Student: The target is sialate O-acetylesterase from Celeribacter: MSKQSILKNNETAGPVDLVILSGQSNMGGYRSNLGKILPARRACLGASIWHNKVWAPLEVGSGYQKYGAGPEVGFARAWTKTTGKPLHIVKVCKGGASIWREYHPHLPGRKFSELLRETSDALTSQPHRLVGLAWFQGEEDAKRFEWAEAYQQRFSEFLESFRVKLGVCRLPVVCAELSTTNPKFPYIAPVNAAFKAMKAENVSMIKTADFPKPDGVHFTYRGLFELGRRAANSLYQQQR

The starting binder is: SSSDSARVARAIRRIRRARRRARGRDDDDREDIQFLAIRILYGPDGRAFWISKKTRRILQKLLRELRRRR

A model of the two together, with the target as the first chain:
Amino acid sequence: MSKQSILKNNETAGPVDLVILSGQSNMGGYRSNLGKILPARRACLGASIWHNKVWAPLEVGSGYQKYGAGPEVGFARAWTKTTGKPLHIVKVCKGGASIWREYHPHLPGRKFSELLRETSDALTSQPHRLVGLAWFQGEEDAKRFEWAEAYQQRFSEFLESFRVKLGVCRLPVVCAELSTTNPKFPYIAPVNAAFKAMKAENVSMIKTADFPKPDGVHFTYRGLFELGRRAANSLYQQQR
Amino acid sequence: SSSDSARVARAIRRIRRARRRARGRDDDDREDIQFLAIRILYGPDGRAFWISKKTRRILQKLLRELRRRR
Repeated sequence: MSKQSILKNNETAGPVDLVILSGQSNMGGYRSNLGKILPARRACLGASIWHNKVWAPLEVGSGYQKYGAGPEVGFARAWTKTTGKPLHIVKVCKGGASIWREYHPHLPGRKFSELLRETSDALTSQPHRLVGLAWFQGEEDAKRFEWAEAYQQRFSEFLESFRVKLGVCRLPVVCAELSTTNPKFPYIAPVNAAFKAMKAENVSMIKTADFPKPDGVHFTYRGLFELGRRAANSLYQQQR
Repeated sequence: SSSDSARVARAIRRIRRARRRARGRDDDDREDIQFLAIRILYGPDGRAFWISKKTRRILQKLLRELRRRR
């Protein structure tokens, strides 16, 4: 087939890989402690992040972060090392955001609309290969039995809406196991069961029980960096 | 390929027509036009179709104008 790319006519040119990172506080890095992040874990030279309608360098402390650094650097380090190619990131997250409301595709939820808008703006900015969605969310929906019990249905509707809008019907998705021990989130089991039950919808789940959670809920930056690494490796294997 | 060029030319015409009809309507129409463009530019595997540099610039300009304000 044609060996040309739309970027330039040489043997290494091609669409840039793009991953979407979305979810709630552990995607945002709520307890990452920006001031104590080791230099070795602050950046990824081969990666950029969509911010203010441009591709900005991926580094901790840049303006794309509101409250902390999440899994994005760990993800990017693992992805670019494995592929030898640059990575573009779209990240949309909010602490306390639920699938029953903020990410609900049919309610006037600001996060679902924002996720769609940011993703579509990024995809139209230049040619990409959309490689997947990393979805680190579910704790908010584990607060009530009724929310957790409905999680599989609502997450399936979220993914279908997202996939249909983008025209990518089998978009790979990697989720993170909910491993909180905080009694405010008693219903993590049904949410985790939903992730496990959705393999046929091209959803995988990575384990997080080994990560420290100083407040019972939120990972340290070391955990978030490793979460990113595991998610990248899982998503890469899902391409196969 | 010539079929990919035809898809993109059709996409640009559809976007221009939709943009003209949407004057006086809000962000929902703008979002619909944006997703039409994405579903035309990207295949089901999430990979961008090949298009010429000139055609890509035209499309990006149209979509940028949509993103700024209708």

Tutor: Every structure and outcome here is a computer prediction, with nothing measured in a lab.

Student: Round one changes the binder's alanine 48 to proline and tryptophan 50 to aspartate. Of these loop residues, only Ala48 holds the target, touching its Pro127 and hydrogen-bonding backbone to backbone with its His128. A predicted gain or loss?

Tutor: Seemingly a large loss, with no reliable placement on the target. Proline lacks a backbone NH and may break that pairing, though either change could be responsible.

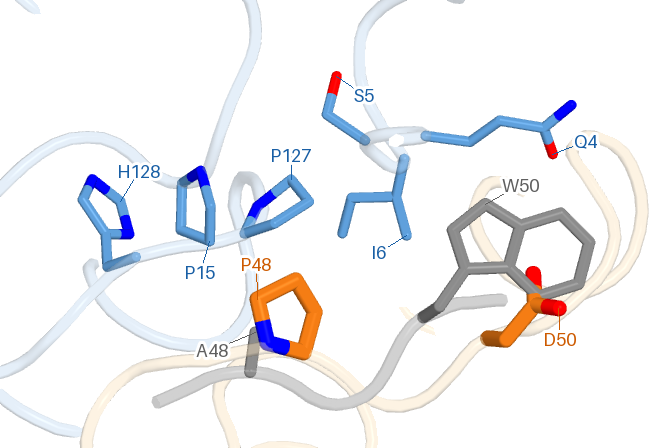
Alanine 48 to proline and tryptophan 50 to aspartate near target Pro127 and His128, with old side chains gray, new ones orange and the target blue. Here and below, any dashes link polar atoms that lie close in one sampled model; the text follows the consensus of the predictions, so the two can differ.

Student: Round two changes phenylalanine 35 to tyrosine in helix 2 and glutamine 60 to valine in helix 3. Phe35 lies against target Leu116, Ser120, Lys165 and Leu166; Gln60 hydrogen-bonds to target Ser125's backbone. Is predicted binding up, down or flat?

Tutor: Far down. No convincing complex forms. Perhaps that greasy patch resists a hydroxyl, or the lost bond matters.

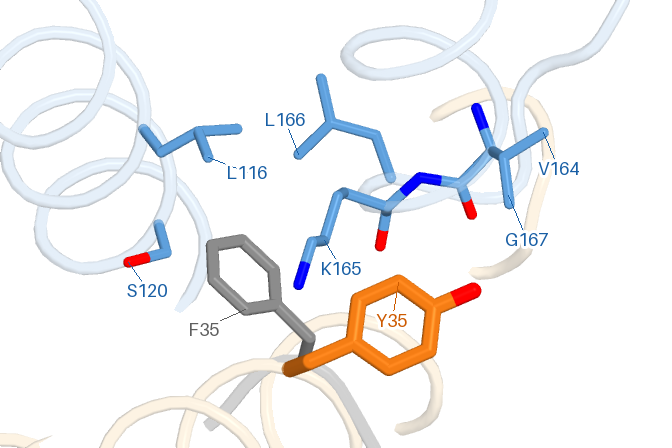
Phenylalanine 35 to tyrosine near target Leu116, Lys165 and Leu166.

Student: Round three changes glutamate 31 to leucine in helix 2 and arginine 56 to tryptophan in helix 3. Glu31 grazes target Arg117; Arg56 rests on target Pro127. Is the target held more firmly?

Tutor: Yes, far more firmly in the prediction, making this the current lead. Leu31 meets target Leu116 and Arg117, while Trp56 spreads from target Thr124 through Pro127. Both probably bury more surface, though neither is tested alone.

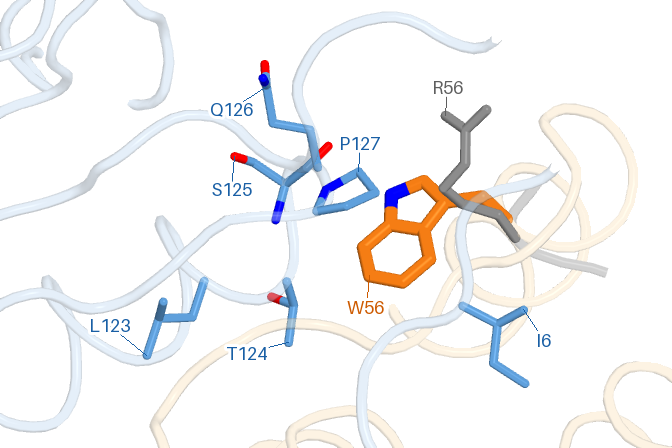
Arginine 56 to tryptophan beside target Thr124 through Pro127.

Student: Round four changes isoleucine 38 to asparagine and arginine 39 to tyrosine in helix 2. Ile38 nestles among target Ser120, Leu123, Thr124 and Leu166; Arg39 hydrogen-bonds to target Lys165's backbone. Gain or loss against the current lead?

Tutor: A large predicted loss, with no dependable fit. Burying a polar amide and removing arginine's bond could both hurt.

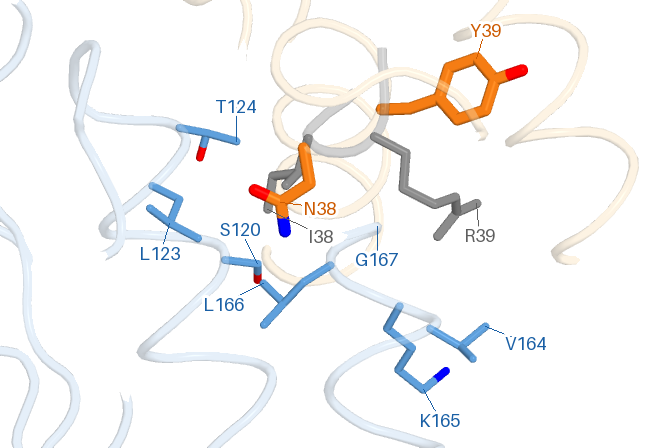
Isoleucine 38 to asparagine and arginine 39 to tyrosine near target Leu123 and Lys165.

Student: Round five changes arginine 19 to leucine, isoleucine 38 to valine, alanine 48 to proline and phenylalanine 49 to arginine. Only Ile38 and Ala48 have steady contacts, as described. Which way does predicted binding move?

Tutor: Sharply down, leaving the binder's position uncertain. Proline is again a suspect, but isn't isolated.

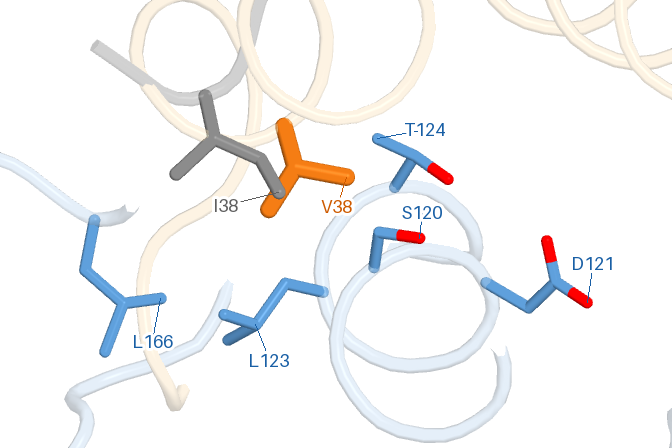
Isoleucine 38 to valine near target Leu123 and Leu166.

Student: Round six changes aspartate 32 to asparagine and phenylalanine 49 to methionine. Asp32 brushes target Lys165; Phe49, in the loop, has no regular partner. Is firmer binding expected?

Tutor: No, about as firm, so the current lead stays. Neither replacement engages the target, which probably explains it.

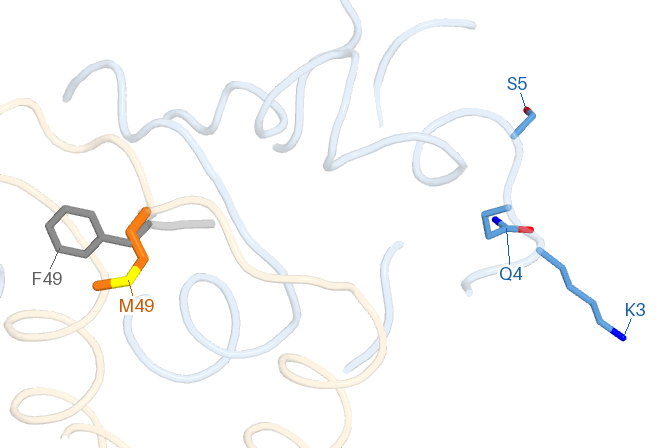
Phenylalanine 49 to methionine near target Lys3, Gln4 and Ser5.

Student: Round seven changes tyrosine 42 to histidine and glutamine 60 to glutamate. From the loop, Tyr42 hydrogen-bonds to the target backbone at Leu123, Gln126 and His128; Gln60 now does so at Thr124. Gain or loss?

Tutor: A predicted loss. His42 bonds to target Leu166 and Gly167 instead, Glu60 disengages, and the binder shifts, losing its Gly46 backbone bond to target Leu130. Histidine may be too short for tyrosine's partners.

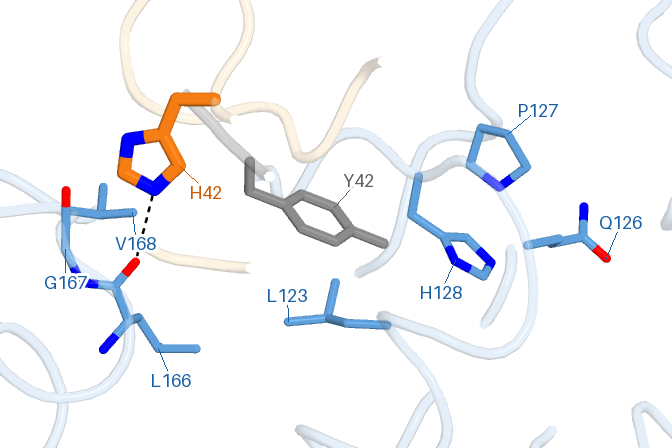
Tyrosine 42 to histidine among target Leu123, His128 and Gly167.

Student: Round eight changes glutamine 34 to asparagine, phenylalanine 35 to valine, isoleucine 38 to leucine and tryptophan 56 to histidine. Gln34 hydrogen-bonds to target Ser120 and Asp121; the others pack as before. Up, down or flat?

Tutor: Far down, as modelled. Asn34 and Leu38 keep the old partners, but Val35 reaches only target Lys165, and His56 only target Gln126 and Pro127. Reduced coverage is the likely cost.

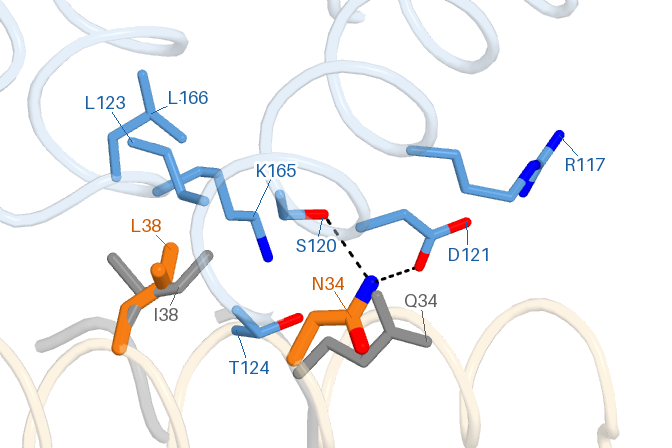
Isoleucine 38 to leucine and glutamine 34 to asparagine near target Ser120, Asp121 and Leu123.

Student: Round nine changes arginine 47 to glutamate and tryptophan 50 to asparagine. The loop's Arg47 touches target Pro15 and the similarly charged Arg129; Trp50 skims target Glu11. A firmer predicted hold?

Tutor: No, much the same, and neither is kept. Glu47 retains both partners and Asn50 has none. Removing the like charge brings no evident benefit here.

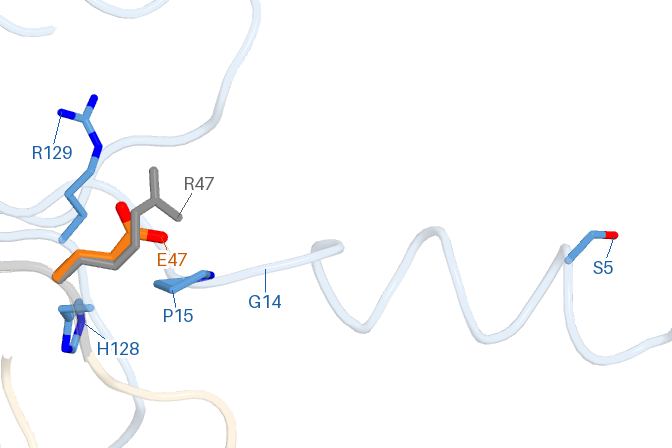
Arginine 47 to glutamate beside target Pro15 and Arg129.

Student: Round ten changes serine 3 to proline, glutamine 60 to leucine, leucine 63 to alanine and arginine 67 to alanine. Ser3 has no partner, Gln60 and Leu63 contact target Thr124, and Arg67 salt-bridges target Asp121. A predicted gain or loss?

Tutor: Seemingly a wash, so the current lead stands. The binder shifts, both alanines lose contact, Leu60 touches target Thr124, and Trp56 bonds to that residue's backbone. New contacts may offset the missing ones.

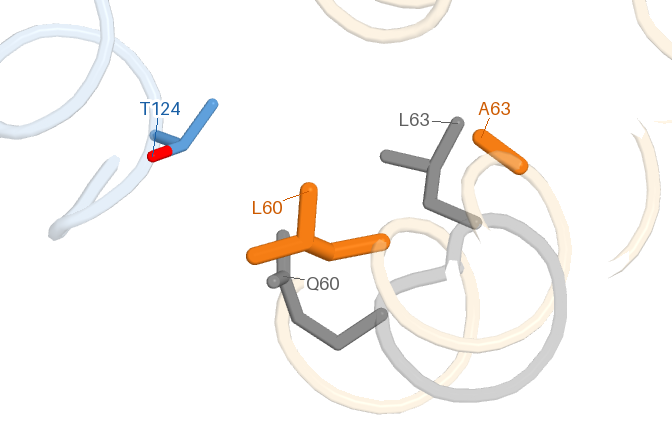
Glutamine 60 to leucine and leucine 63 to alanine near target Thr124.

Student: Round eleven changes arginine 7 to glutamate, isoleucine 38 to leucine, arginine 39 to serine and tryptophan 56 to tyrosine. All but Arg7 touch the target, as described. Where does predicted binding go?

Tutor: Steeply down, without a trustworthy arrangement. Serine probably cannot reach target Lys165's backbone, though the other changes may contribute.

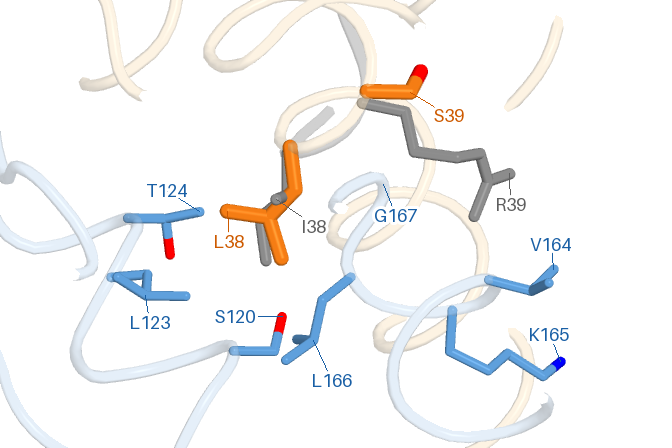
Isoleucine 38 to leucine and arginine 39 to serine near target Leu123 and Lys165.

Student: Round twelve changes phenylalanine 35 to asparagine, on the target's Leu116 patch, and tyrosine 42 to tryptophan, at those backbone bonds. Is tighter binding expected?

Tutor: No, far weaker, with no clear docking position. Asparagine is polar and tryptophan lacks tyrosine's hydroxyl, so both sites plausibly suffer.

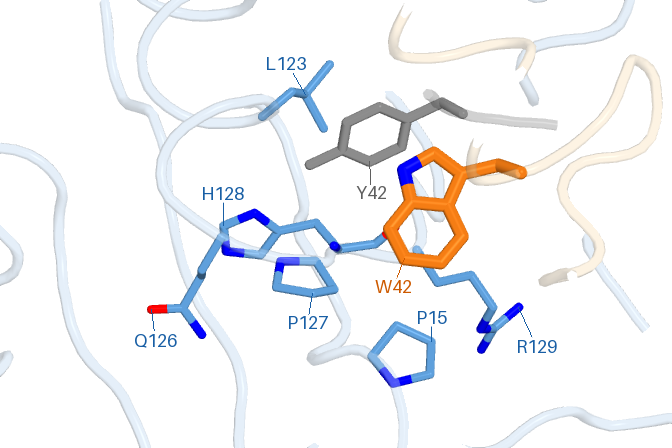
Tyrosine 42 to tryptophan near target Leu123, Gln126 and His128.

Student: Round thirteen changes phenylalanine 35 to leucine, alanine 37 to leucine, isoleucine 38 to valine and lysine 61 to glutamate. Phe35 and Ile38 cover the target's leucines; the others lack steady contacts. Gain or loss?

Tutor: A predicted gain, and all four enter the current lead. Leu35 touches target Leu116 and Lys165, Val38 meets target Ser120, Leu123 and Leu166, and Leu37 grazes target Thr124. Smaller hydrophobic residues may fit better together, but the contacts don't establish why.

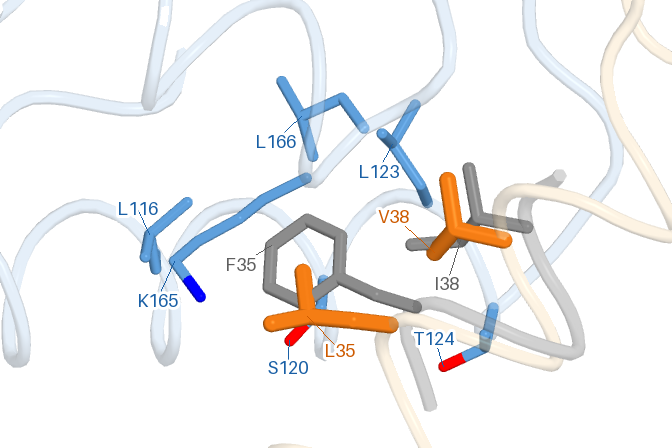
Isoleucine 38 to valine and phenylalanine 35 to leucine near target Leu116, Leu123 and Leu166.

Student: Round fourteen changes alanine 9 to arginine and arginine 47 to glutamate. Ala9, in helix 1, is off the interface; Arg47 leans on target Arg129. Up, down or flat?

Tutor: Up, by prediction, and both are kept. Arg9 finds no partner; Glu47 touches target Pro15 and Arg129. Opposite charges may help, but the same change came out flat in round nine's combination, so credit is uncertain.

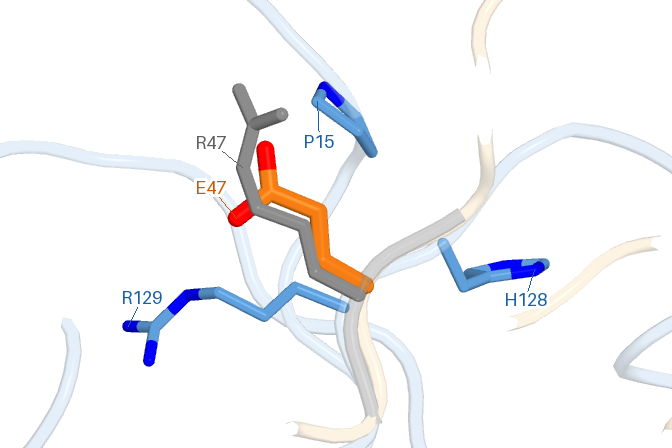
Arginine 47 to glutamate near target Pro15, His128 and Arg129.

Student: Round fifteen changes serine 1 to glycine and isoleucine 40 to alanine. Neither steadily touches the target. Is it held more firmly?

Tutor: No, less firmly, as computed. Neither replacement makes contact, and Trp56 loses target Thr124 while other contacts appear. That leaves the cause unclear; Ile40 might support the binder's fold from helix 2.

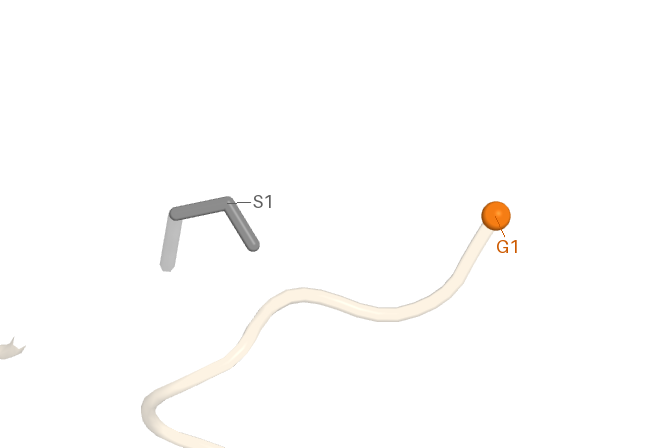
Serine 1 to glycine, with no target residue near enough to draw.

Student: Round sixteen changes serine 1 to glycine, glutamine 34 to lysine, glutamate 47 to leucine and lysine 53 to alanine. Gln34 bonds to target Ser120 and Asp121, Glu47 touches target Pro15 and Arg129, and Lys53 brushes target Glu11. Gain or loss?

Tutor: A large predicted loss. Lys34 salt-bridges target Asp121, but Leu47 disengages and the binder shifts, losing its backbone bonds to target His128 and Leu130. The bridge apparently cannot compensate.

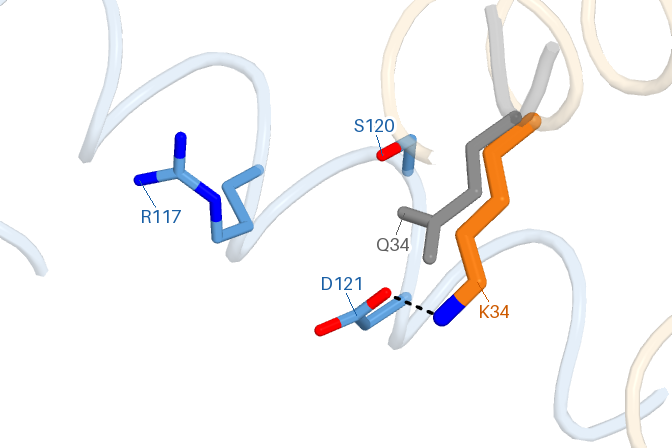
Glutamine 34 to lysine near target Arg117, Ser120 and Asp121.

Student: Round seventeen changes valine 38 to glutamate and leucine 63 to valine. Val38 sits against target Ser120, Leu123 and Leu166, and Leu63 against target Thr124. Which way does predicted binding go?

Tutor: Far down, with no credible complex. Burying a charge among leucines is the likelier cause, though it isn't isolated.

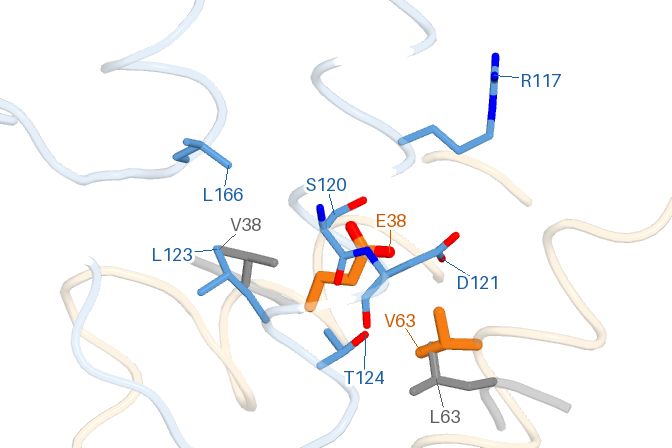
Valine 38 to glutamate and leucine 63 to valine near target Leu123, Thr124 and Leu166.

Student: Which design is best overall?

Tutor: The one combining rounds three, thirteen and fourteen, predicted to bind far better than the start: SSSDSARVRRAIRRIRRARRRARGRDDDDRLDIQLLLVRILYGPDGEAFWISKKTWRILQELLRELRRRR

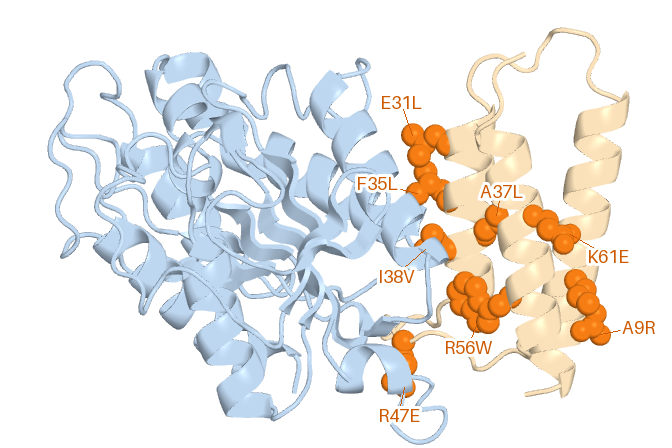
The final complex, with the target pale blue, the binder pale orange and side chains differing from the start as orange spheres.

Student: What does this target want from a binder?

Tutor: The predictions favor hydrophobic Leu31, Leu35 and Val38 over the target's Leu116, Leu123 and Leu166, and a broad Trp56 across its Thr124 to Pro127 stretch. They favor hydrogen bonds from Gln34 to target Ser120 and Asp121, and from Arg39 and Tyr42 to the target backbone. In the binder's loop, Gly46 and Ala48 pair with target Leu130 and His128, with Glu47 beside target Arg129. Binder positions 60, 63 and 67 look more forgiving.

Because changes come in groups, the cautions are inferences: avoid proline at binder position 48, polar or charged residues at 35 and 38, smaller rings at 56, and replacements that give up the hydrogen bonds at 34, 39 or 42.